Interviewer: The target is an NmrA-like domain-containing protein from an unclassified Pseudogymnoascus.

Target sequence: MFTNFLFEPSFGVVVFDGEDGEGTVVRGLGGWENKVTVTTAQDIGMLTAEIVFAEPRIANQVVYTAGETISYGRLANVVENIVGKPVKREEWPVEWMEGELQKDPENVLWKYRVVFGKGKGMSWNEGQTFNLQQGIQTSDVEEWARDMVNKKLWK

Starting minibinder: MSKEELKELINEMIQEFAEEYGGTFHAIFGQIVVVSEDDDPDEENARKLIEEVMDLFIKVPEAIEKMPIDDDILTPEELHEKFLKER

Designer: All structures and binding outcomes here are computed predictions, with no experimental measurement behind them.

Interviewer: Should the binder mutations I28P and L49N be avoided?

Designer: Not necessarily; together they're predicted to be neutral, so the starting design remains the parent. In helix 2, I28 only grazes the target's M1 and F2, while proline rests against F2. In helix 3, polar asparagine gives up most of leucine's packing on the target's V52. A small gain may offset a small loss.

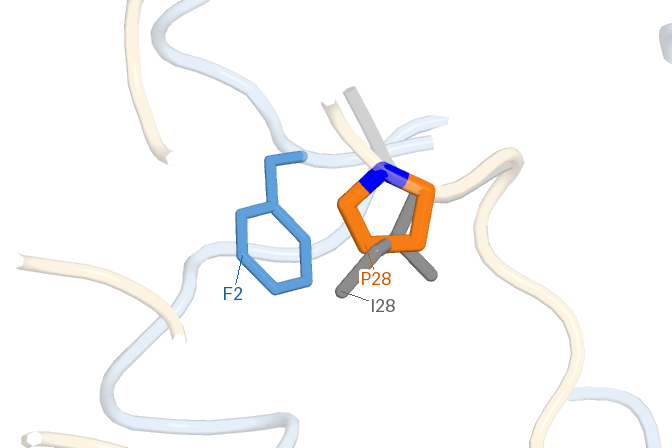
I28P beside the target's F2, with the old side chain gray, the new one orange and target residues blue. The close-ups each come from a single predicted structure, whose polar contacts are dashed; the discussion ignores those that don't recur across predictions.

Interviewer: In which direction do E77K and L84Y push binding?

Designer: Downward, by prediction. Both are in helix 4. E77 packs on the target's Y64 and hydrogen-bonds to it, whereas lysine scarcely reaches it. Tyrosine trades L84's packing on the target's N60 and Q61 for a hydrogen bond to N60. The binder's V34 also loses its backbone pairing with Q61. Either mutation could be responsible.

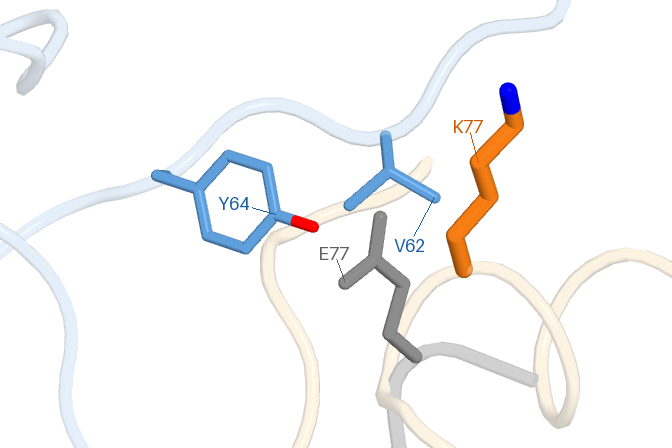
E77K with the target's V62 and Y64, the old binder overlaid on the new pose.

Interviewer: Is L6K harmful or helpful?

Designer: Harmful, the prediction suggests. Both leucine and lysine pack on the target's F53 from helix 1, but a flexible, charged side chain probably makes a poorer cover for an aromatic ring. Further along, the binder's N11 loses the target's M46, and Q15 shifts from the target's Q42 to the backbone of A41.

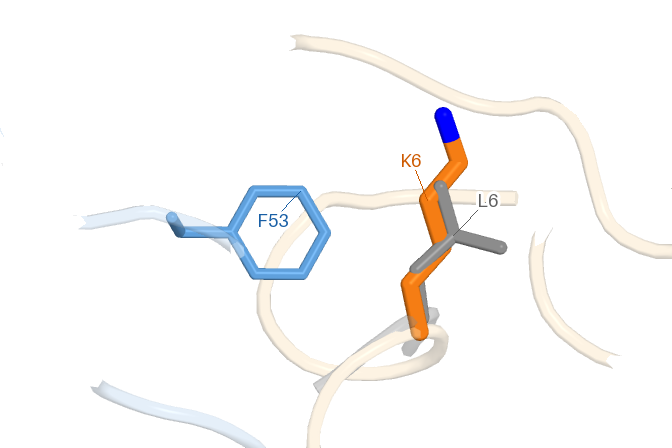
L6K next to the target's F53.

Interviewer: Do Q15K and K48P damage binding?

Designer: They do; predicted binding suffers badly. In helix 1, Q15 lies against the target's Q42, and lysine finds no lasting partner. Position 48 has no stable target contact either way, but it is in helix 3, which proline could disrupt because it lacks a backbone NH. The two effects can't be separated here.

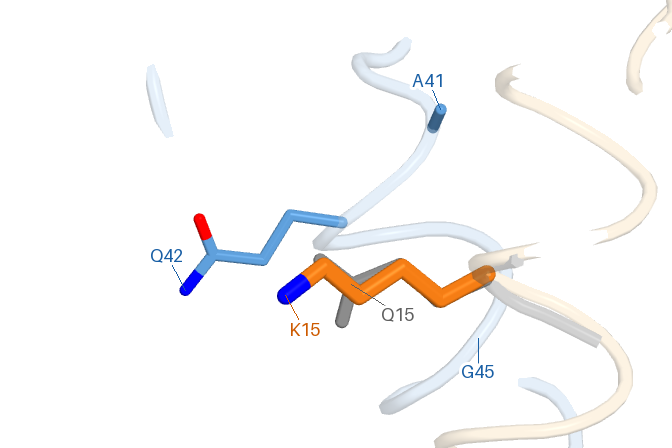
Q15K near the target's A41, Q42 and G45.

Interviewer: With A18D and M67K, is this a worse binder than the parent?

Designer: Yes, it's predicted to bind far worse, and it has no reliable placement on the target. In the parent, A18 of helix 1 tucks against the target's F2 and A41, a nonpolar spot where a charge would probably be costly. The loop residue M67 bonds to the target's K111 through its backbone, and lysine there might bring like charges together.

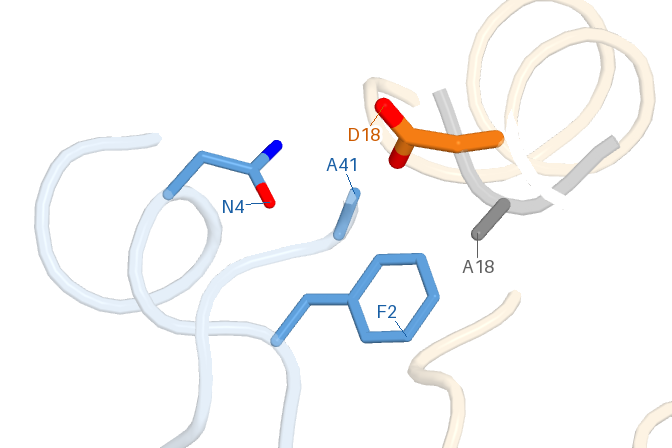
A18D with the target's F2, N4 and A41.

Interviewer: Should K7L be avoided?

Designer: Yes, predicted binding drops sharply, and the complex becomes too uncertain to read. From helix 1, K7 lays its chain along the target's A49, E50 and F53 and forms a salt bridge with E50. Leucine is nonpolar enough for packing but can't pair charges, which suggests that the salt bridge matters.

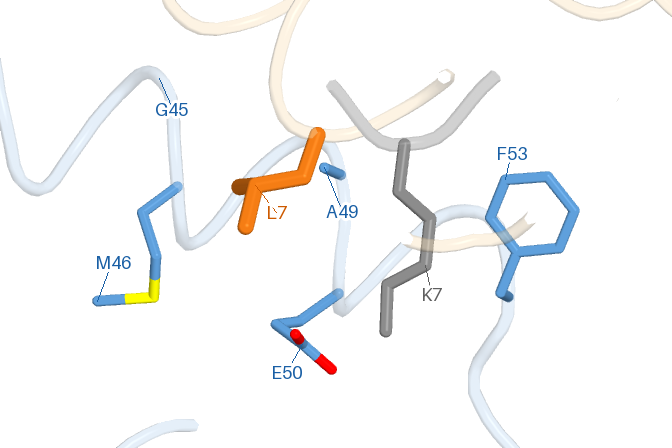
K7L overlaid on the parent's pose, with the target's G45, M46, A49, E50 and F53.

Interviewer: Which way do A27R and E65D move binding?

Designer: Downward, as modelled. Neither residue at position 27, in helix 2, holds a target contact. E65, in helix 3, packs on the target's V108 and Y112 and hydrogen-bonds to K111 and Y112. Aspartate, one carbon shorter, keeps those bonds but no longer packs on Y112, and the binder's F25 loses its backbone bond to that tyrosine. Shorter reach may be the problem, though A27R could contribute.

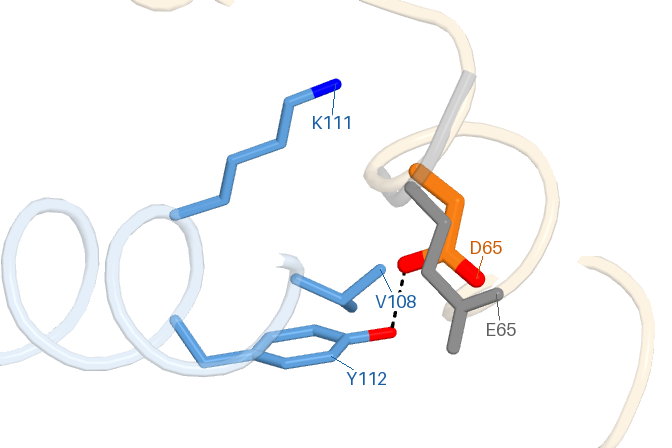
E65D with the target's V108, K111 and Y112.

Interviewer: Is E65D paired with F57I harmful or helpful?

Designer: Harmful, going by the prediction. In helix 3, F57 reaches the target's I44, and the smaller isoleucine doesn't. This time D65 loses both its packing and its hydrogen bond with the target's Y112, while the binder's F25 comes away from L109 and Y112. Both aspartate mutants loosen the hold on that tyrosine, but neither tests E65D alone.

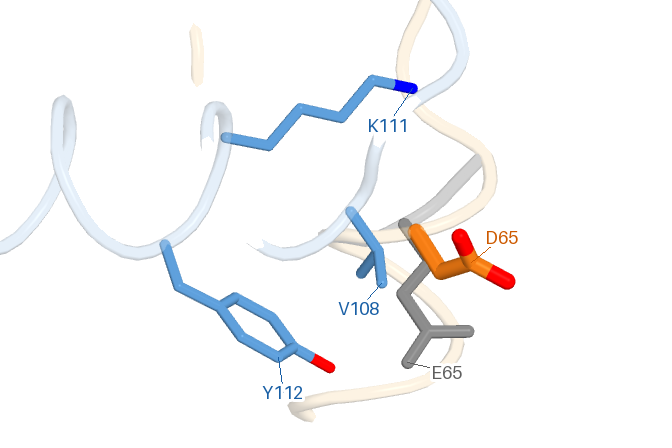
E65D in this mutant, beside the target's V108, K111 and Y112.

Interviewer: Does R87E damage binding?

Designer: It does; computed binding suffers. The binder's C-terminal arginine hydrogen-bonds to the target's N60, while the shorter, oppositely charged glutamate settles on nothing. The binder's V34 also loses its backbone pairing with the target's Q61, so the arginine may help steady that strand edge.

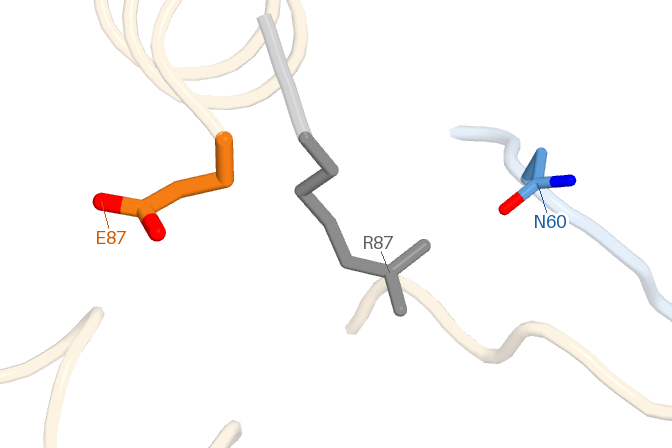
R87E and the target's N60.

Interviewer: Do L6M and P76V make a worse binder than the parent?

Designer: Yes, it's expected to bind worse. Methionine still packs on the target's F53, and valine, at the start of helix 4, still packs on the target's M122. The binder's A18 slips off the target's A41, but the contacts offer no clear explanation.

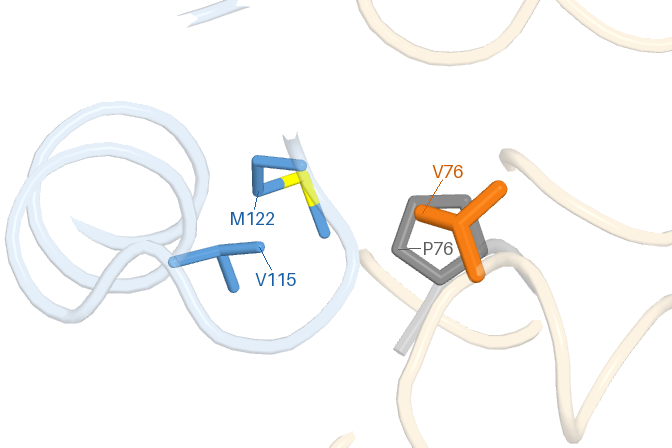
P76V with the target's V115 and M122.

Interviewer: Is I10F a mutation to avoid?

Designer: Yes, predicted binding falls steeply, with no trustworthy bound arrangement. I10 fits from helix 1 against T48, A49 and V52 on a target helix. Phenylalanine is also hydrophobic, but its rigid ring is probably too large for the space between the helices.

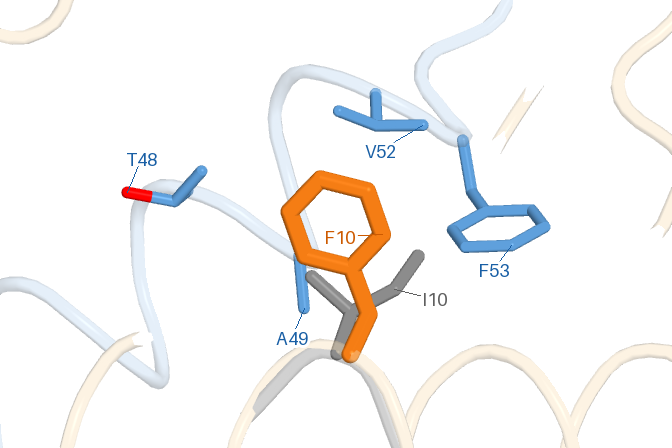
I10F among the target's T48, A49, V52 and F53.

Interviewer: In which direction does I69V push binding?

Designer: Nowhere; predicted binding stays put, and the parent is kept. This loop residue packs on the target's L101 and P105 as either isoleucine or valine, so the extra methyl group seems dispensable.

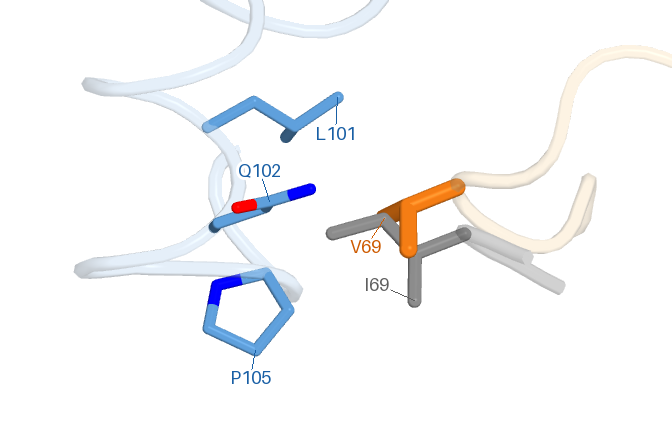
I69V near the target's L101, Q102 and P105.

Interviewer: Are F57L and E65K harmful or helpful?

Designer: Very harmful, according to the prediction. Leucine touches the target's F2 instead of I44. Lysine keeps the target's V108 and the backbone bond to K111, but loses Y112 and puts a positive charge near K111. The binder's V34 also unpairs from the target's Q61. Charge reversal plausibly hurts, though F57L may share the blame.

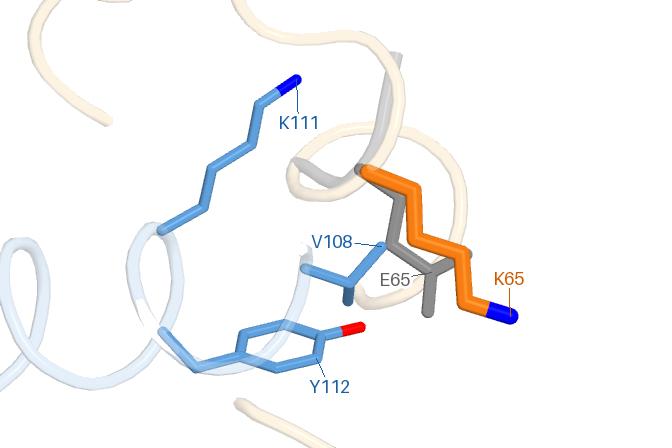
E65K with the target's V108, K111 and Y112.

Interviewer: Do Q31N and E81W damage binding?

Designer: They don't; predicted binding improves, and this mutant becomes the parent. Q31, in the loop before the binder's strand, packs on the target's V62, Y64 and W124. The shorter asparagine sits differently: it hydrogen-bonds to the backbones of the target's M1 and T37, packs on M1, I44 and W124, and pairs its own backbone with T65. In helix 4, E81 only brushes the target's V62, whereas tryptophan's broad ring covers Q61 and V62. Both the polar anchoring and the added packing could help.

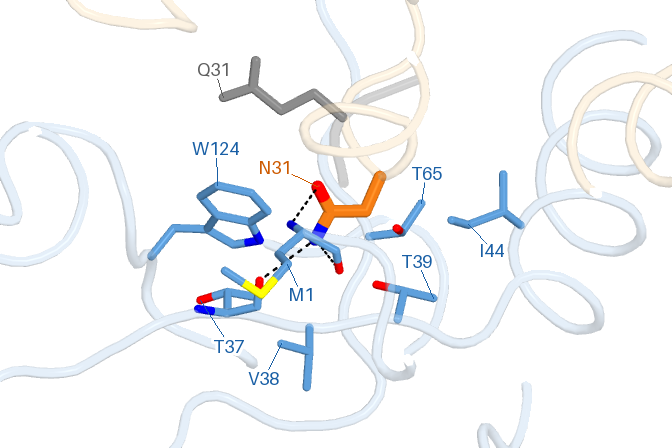
Q31N with the target's M1, T37, V38, T39, I44, T65 and W124.

Interviewer: After I28V, is the binder worse than this new parent?

Designer: No, it's predicted to bind better, and I28V is carried forward. Position 28 is now well engaged, pairing its backbone with the target's M1 and packing on F5, Y112 and F116. Valine keeps all of that, and the binder's F17 gains contact with the target's F2. The smaller side chain may settle more easily among the aromatic rings.

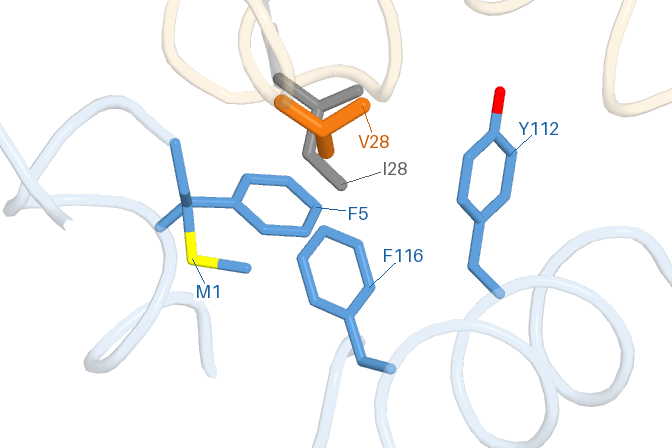
I28V with the target's M1, F5, Y112 and F116.

Interviewer: Should V35M be avoided?

Designer: Yes, modelled binding drops a long way. In this parent, V35 in the binder's strand packs on the target's I58 and pairs backbone to backbone with N60 and Q61. Methionine loses that pairing and only skims the area. Valine's compact, branched shape favors strands, so the longer side chain probably unseats this end of the sheet.

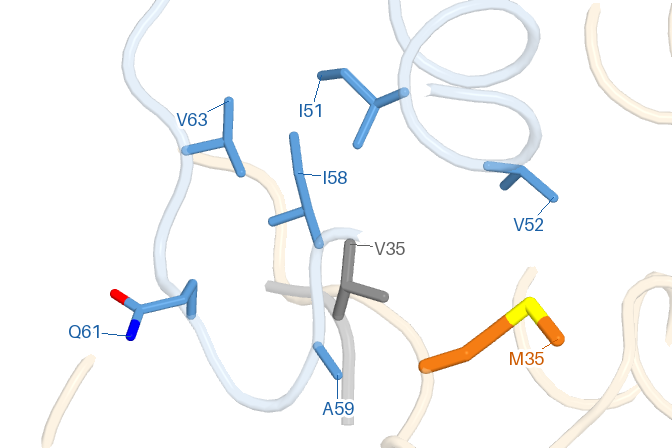
V35M near the target's I51, V52, I58, A59, Q61 and V63.

Interviewer: Which way do A27P and W81Q push binding?

Designer: Downward, by prediction. The parent's A27 packs on the target's F2 and pairs with its backbone. Proline, which can't donate a backbone hydrogen bond, loses that pairing and lies against the target's F5, Y112 and F116 instead. Glutamine at position 81 keeps the target's V62 but loses Q61. Either loss could explain the result.

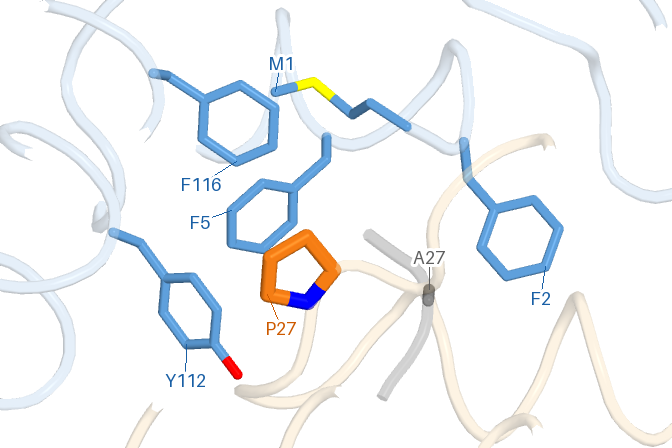
A27P with the target's M1, F2, F5, Y112 and F116.

Interviewer: Which design comes out best overall?

Designer: The one carrying I28V, Q31N and E81W. Its modelled interface is confident, and it's predicted to bind far better than the starting design.

Final sequence: MSKEELKELINEMIQEFAEEYGGTFHAVFGNIVVVSEDDDPDEENARKLIEEVMDLFIKVPEAIEKMPIDDDILTPEELHWKFLKER

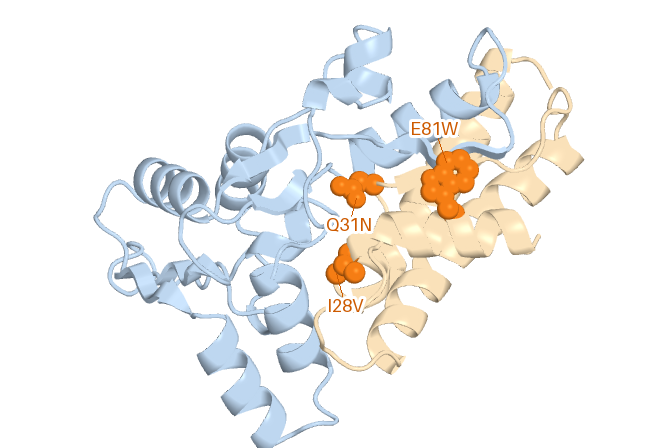
The final complex, with the target pale blue, the binder pale orange and side chains that differ from the start as orange spheres.

Interviewer: What does this target want from a binder?

Designer: Along helix 1, the predictions favor leucine at 6 against the target's F53, a positive charge at 7 for E50, and isoleucine at 10 against T48, A49 and V52. The target's aromatic cluster of F5, Y112 and F116 suits hydrophobic partners, with valine preferred to isoleucine at binder position 28.

Backbone pairing also appears to carry the interface. The binder's A27 and V28 pair with the target's N-terminus, and N31, V33 and V35 with its stretch from N60 to T65. The predictions favor a compact, branched residue at 35, and asparagine at 31 together with tryptophan at 81. On evidence from double mutants only, they also favor a small nonpolar residue at 18 and glutamates at 65 and 77, which hydrogen-bond to the target's Y112 and Y64. Position 69 accepts either isoleucine or valine.

They argue against extra bulk at 10 or 35, a charge at 6, losing the charge at 7 and, less certainly, proline where a helix or a backbone pairing needs its NH.